Scientist: The target is an ANTAR domain-containing protein from Nocardioides: MIDAQRPDQAAESDATPLAIAAMEIEHLQRGMQARTVIGQAQGILMERLGMSAAQAIDYLRRVSSHSNRKLVDIARHIAETRELPTAE

The starting minibinder is: MTEKELRKILEAFEENGPEAVPEMFSDETLKEILKFILKAMGFSEEEIAEIIEDILLKAEATGEYKNNYDVLEFYLEELKKIYKEKKNQ

Structure prediction before any mutation:
């Protein structure tokens, strides 16, 4: 169960403190990139389906929830292919 | 706010974009994110307060950003500079 705690895991288990900072900075950068690709997908949905920006993001959220796919992955597929997402 | 809660917010931001986490973009939450990352870099709480004040003064000197995303981008750029200097020590 908690067998990995024999050595001092806080000292070496996952990452050094500086490596943790780098990982969190990278997560922020990826979120910034996700916004860009989601915006591209929103624009495509707005043009092709006559949606508002708010409707487009709601649509992406619904597809993401029903298909159990990350919203950013759905948006990337739309931006790259210009095709509407499938439910799956 | 706890580190666990912050990581959950950052994960949702990465996976679903900024509109999935509107709470991330309050001034208070953005400051908490800055503190979390600076603490991981090894700065003391006193150093963190000074660094955050400096970042906020620079943002104010640049003028009002159009939206919270622009503010976050500025903070991210400042964090990257500080990280690079810390890593080189």
């Amino acid at each position: 169960m908690i067998d990995a705690q024999r050595p001092d895991q806080a000292a070496e288990s996952d990452a050094t403190p500086l490596a943790i900072a780098a990982m969190e900075i990278e997560h922020l950068q990826r979120g910034m990139q996700a916004r860009t690709v989601i915006g591209q997908a929103q624009g495509i949905l707005m043009e092709r389906l006559g949606m508002s920006a708010a409707q487009a993001i709601d649509y992406l959220r619904r597809v993401s929830s029903h298909s159990n796919r990350k919203l950013v992955d759905i948006a990337r597929h739309i931006a790259e292919t210009r095709e509407l997402p499938t439910a799956e | 706010m706890t580190e666990k809660e912050l990581r959950k917010i950052l994960e949702a931001f990465e996976e679903n974009g900024p509109e999935a986490v509107p709470e991330m973009f309050s001034d208070e939450t953005l400051k908490e994110i800055l503190k979390f990352i600076l603490k991981a870099m090894g700065f003391s709480e006193e150093e963190i307060a000074e660094i955050i004040e400096d970042i906020l003064l620079k943002a104010e000197a640049t003028g009002e950003y159009k939206n919270n995303y622009d503010v976050l981008e500025f903070y991210l750029e400042e964090l990257k500079k500080i990280y690079k200097e810390k890593k080189n020590q």

Colleague: All structures and binding outcomes here come from computed models of the complex, not from measurements.

Scientist: I'm curious whether P18L/M41A/L79I leaves the target bound more firmly than the starting design does.

Colleague: No, far less firmly, by prediction. Originally, binder loop residue P18 rests against target R35, M41 in helix 2 against target L18 and A21, and L79 in helix 4 against target I25. The variant has no reliable placement, so its contacts can't explain the loss. The start remains the incumbent.

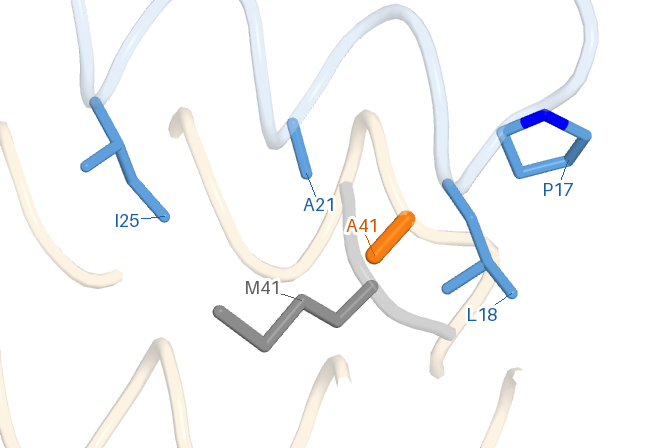
M41A beside target L18, A21 and I25, with the old side chain gray, the new one orange and target residues blue. In every panel, a dashed line is a polar contact in that particular model; the text goes by what most predictions agree on, which may be fewer bonds.

Scientist: If we introduce F36M, should we expect the binder to improve?

Colleague: Yes, improvement is expected, and this becomes the incumbent. Both side chains lie against target E24 from helix 2, while binder I37 loses target A21. Flexible methionine may fit beside the glutamate more easily than a rigid ring.

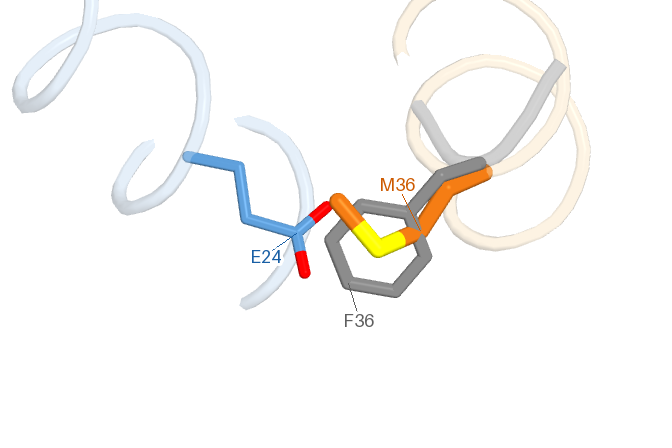
F36M beside target E24.

Scientist: Would E3R/A40Y/Y69F be preferred over the incumbent?

Colleague: Yes, it is predicted to bind better and is carried forward. In helix 1, E3 has no steady partner, whereas R3 forms salt bridges with target E12 and E24 and touches I20. In helix 2, Y40 extends alanine's contact with target A21 to P17 and I20. Loop residue F69 keeps target M32 and R35. Complementary charge and broader packing plausibly help, though no substitution is isolated.

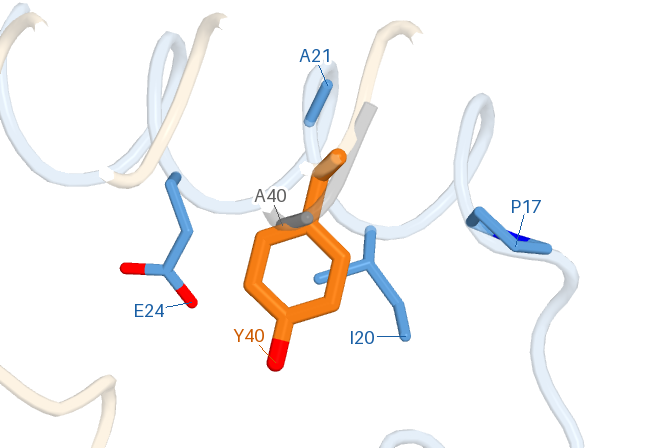
A40Y near target P17, I20 and A21.

Scientist: How would you describe the impact of F69Q/L72A/Y83L on binding?

Colleague: Negative, the models suggest. Binder Q69 keeps target R35 but loses M32. In helix 4, A72 still meets target M32, and L83 still meets target L18, A22 and I25. Smaller or more polar side chains may cover this hydrophobic stretch less fully.

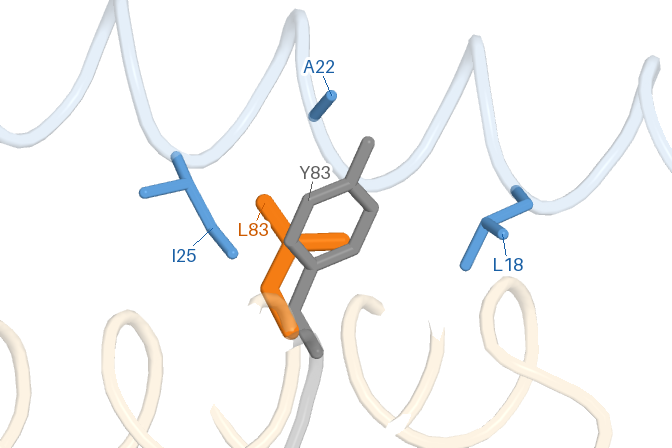
Y83L near target L18, A22 and I25.

Scientist: Is M41I an upgrade?

Colleague: No, more of a predicted sidegrade, so M41 stays. It only grazes target L18, A21 and I25. Isoleucine settles against target L18, but binder I37 loses target A21 and binder E15 loses target K70, perhaps offsetting that.

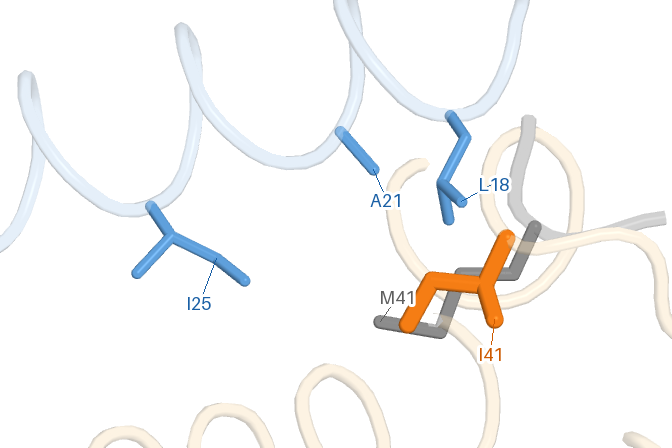
M41I near target L18, A21 and I25.

Scientist: Does R3N/F13Y/Y40A hold the target more firmly than the incumbent does?

Colleague: No, far less firmly in the predictions, with no dependable binding arrangement. It removes the charge that pairs with target E12 and E24 and the ring covering target P17, I20 and A21. It also adds a hydroxyl to helix 1's F13, which meets target A34, R35 and I38. Any of these could contribute.

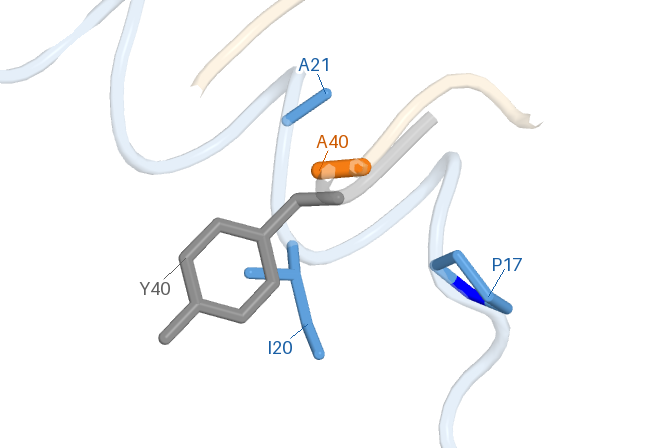
Y40A near target P17, I20 and A21.

Scientist: Should we expect an improvement from E14D/E15S/K80F?

Colleague: No, expect a decline. In helix 1, D14 and S15 retain their backbone hydrogen bonds to the target, but S15 loses glutamate's contact with target K70. In helix 4, K80 lies against target I25 and hydrogen-bonds to Q29; phenylalanine cannot make that bond and only brushes I25. Either site may be responsible.

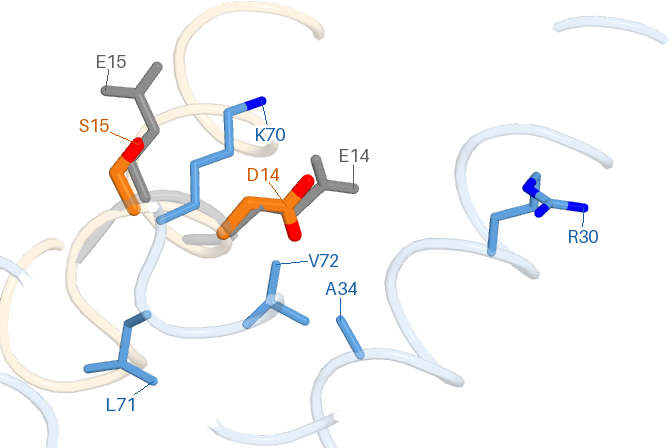
E14D/E15S near target K70, L71 and V72.

Scientist: Would E14Q/M36K/Y83F be preferred for engaging the target?

Colleague: No, the incumbent is predicted to bind better. Binder Q14 trades backbone bonds with target L71 and V72 for contacts with H27 and R30. Binder K36 loses methionine's contact with target E24, so opposite charges don't guarantee a salt bridge. Binder F83 keeps tyrosine's partners and adds target A21.

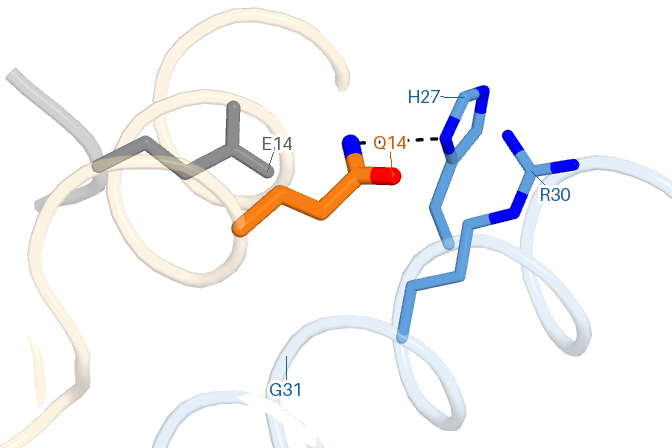
E14Q near target H27, R30 and G31, with the old binder laid onto the new pose.

Scientist: What impact does N16W/L76I have on binding?

Colleague: Negligible, by prediction, so neither is kept. In helix 1, N16 skims target R61 and L71, while W16 has a backbone hydrogen bond with R61. In helix 4, I76 keeps target L28 and Q29 and exchanges I25 for M32. With contacts lost elsewhere, the changes may cancel.

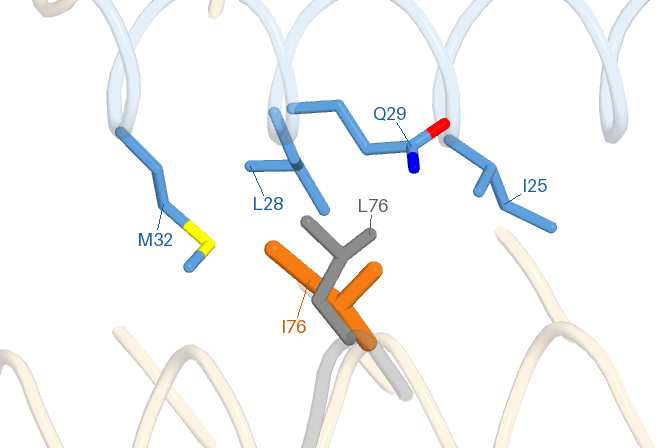
L76I near target I25, L28, Q29 and M32.

Scientist: Is R3W an upgrade?

Colleague: No, a large predicted downgrade. Tryptophan still touches target E24 but loses I20 and the salt bridges to E12 and E24. Farther along, binder E14 loses its backbone bond with target L71. As a lone substitution, this suggests that bulk cannot replace arginine's charge pairing.

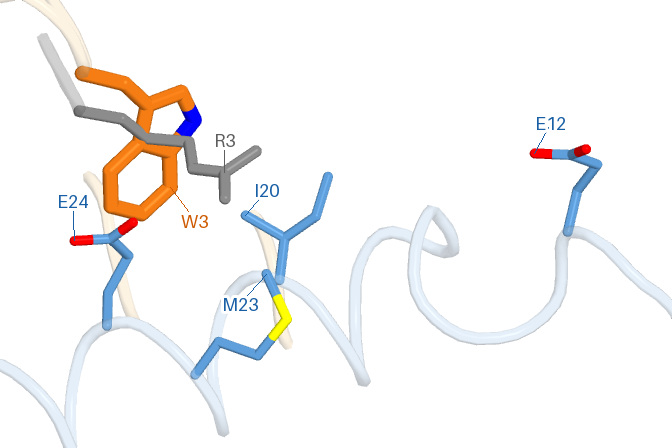
R3W near target E12, I20 and E24.

Scientist: I wonder whether R3K/E14K/N67S leaves the target more firmly bound.

Colleague: No, less firmly as modelled, and the binder shifts. Neither lysine has a steady partner, so the salt bridges to target E12 and E24 go, as do position 14's bonds with target L71 and V72. Binder loop residue S67 loses a faint contact with target R35. Keeping a positive charge at position 3 isn't enough in this combination.

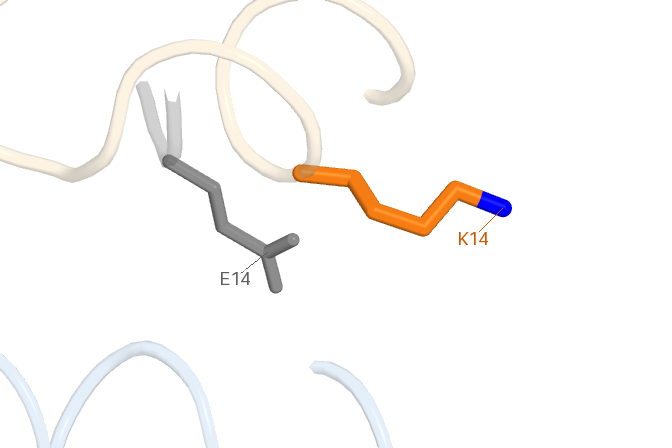
E14K with the old binder laid onto the new pose and no target residue close enough to draw.

Scientist: If we introduce E14L, should the binder improve?

Colleague: No, a decline is expected. Leucine still touches target V72, but the backbone bonds with L71 and V72 disappear, as does binder K80's bond to target Q29. Glutamate may help position the backbone, so even backbone bonds can depend on the side chain.

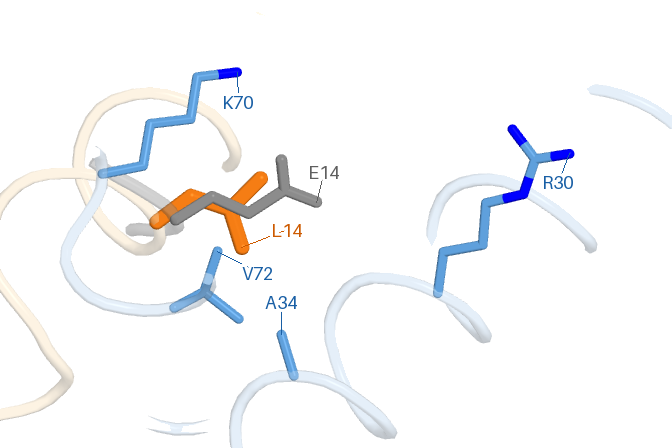
E14L near target R30, K70 and V72.

Scientist: Would Y40Q/Y83F/K87Y be preferred over the incumbent?

Colleague: No, predicted binding favors the incumbent. Binder Q40 keeps target P17, I20 and A21, adding a hydrogen bond to P17's backbone. In helix 4, F83 keeps tyrosine's partners, and Y87 leans on target L18, which lysine hardly reaches. Those contacts don't explain the decline, but losses elsewhere might: binder M36, I37 and K80 let go of target E24, A21 and Q29, respectively.

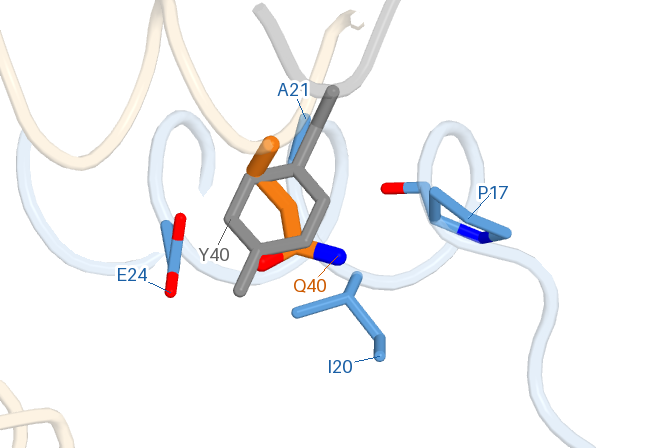
Y40Q near target P17, I20 and A21.

Scientist: How would you describe the impact of I9K/K87L?

Colleague: Strongly positive in the predictions, making this the incumbent. Binder L87 rests against target L18, a hydrophobic match replacing lysine's glancing contact. Position 9 in helix 1 has no steady target partner before or after. Elsewhere, binder L10 and E14 gain target R30, while binder F69 leaves target M32 and R35. The leucine is a plausible contributor, but the two substitutions can't be separated.

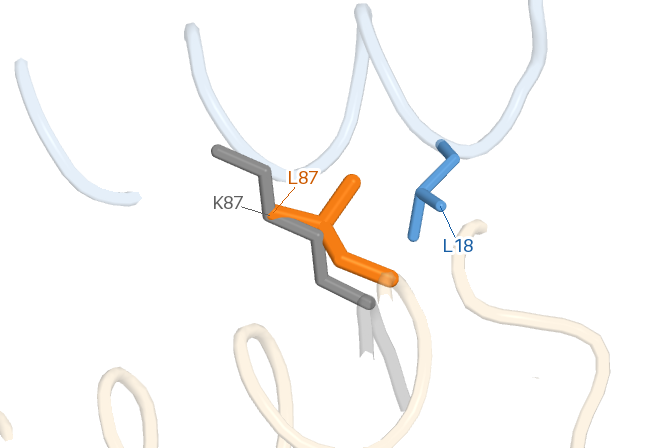
K87L beside target L18.

Scientist: Is R3K/E14K/L76I an upgrade?

Colleague: No, a steep computed downgrade, with the binder repositioned. Its K3 loses target I20 and E24, and its I76 loses target M32. Binder K14 touches target H27 and R30 but lacks glutamate's salt bridge to R30 and backbone bonds with L71 and V72. Reversing a charge beside an arginine may contribute.

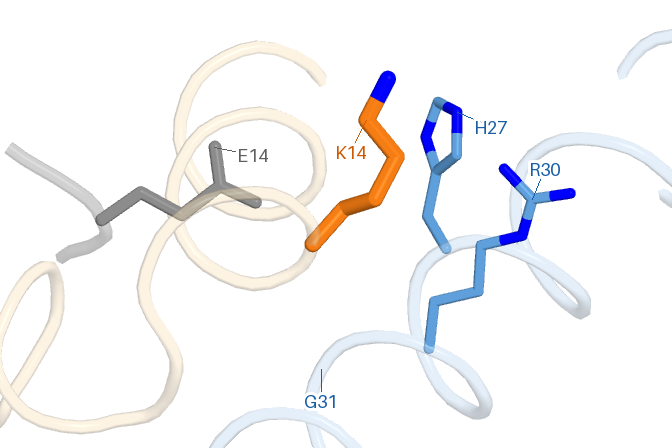
E14K near target H27, R30 and G31, with the old binder laid onto the new pose.

Scientist: Does L10A/E15Q leave the target bound more firmly?

Colleague: No, about as firmly by prediction, so the incumbent stays. In helix 1, A10 gives up leucine's contacts with target H27 and R30. Binder Q15 keeps the backbone bond with target L71 and adds contact with K70. New salt bridges, from binder R7 to target E24 and binder E14 to target K70, may compensate.

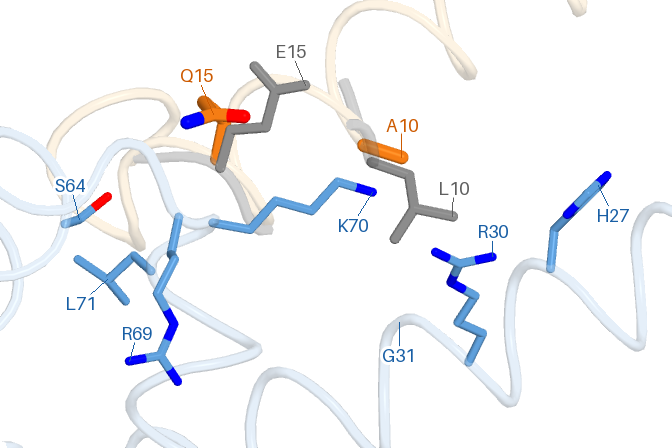
L10A/E15Q near target H27, R30, K70 and L71.

Scientist: Which design is best overall?

Colleague: The one carrying E3R/I9K/F36M/A40Y/Y69F/K87L, which has a confidently modelled interface and far better predicted binding than the start: MTRKELRKKLEAFEENGPEAVPEMFSDETLKEILKMILKYMGFSEEEIAEIIEDILLKAEATGEYKNNFDVLEFYLEELKKIYKEKLNQ

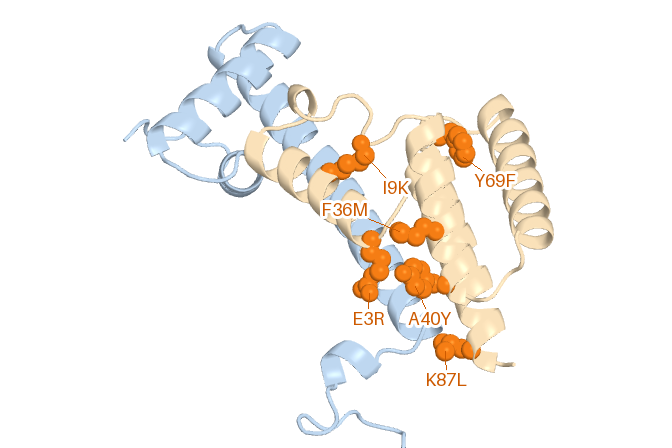
The final complex, with the target pale blue, the binder pale orange and side chains that differ from the start as orange spheres.

Scientist: What does this target want from a binder?

Colleague: The predictions favor charged anchors on binder helix 1: arginine at 3 facing target E24, and glutamate at 14 pairing with target R30 while its backbone bonds to L71 and V72. Single substitutions support both.

They also favor hydrophobic cover along the target's helix. In binder helix 2, methionine at 36 beats phenylalanine beside target E24, and Y40 covers target P17, I20 and A21. In helix 4, L72 and L76 meet target L28 and M32, while Y83 and L87 meet target L18. Among these, only position 36 is varied alone.

Avoid replacing binder R3 or E14, even with similar residues, and be wary of losing its Y40, Y83 or K80, though the evidence there comes from combined substitutions. Binder positions 10, 16 and 41 look more tolerant, at least of alanine, tryptophan and isoleucine, respectively.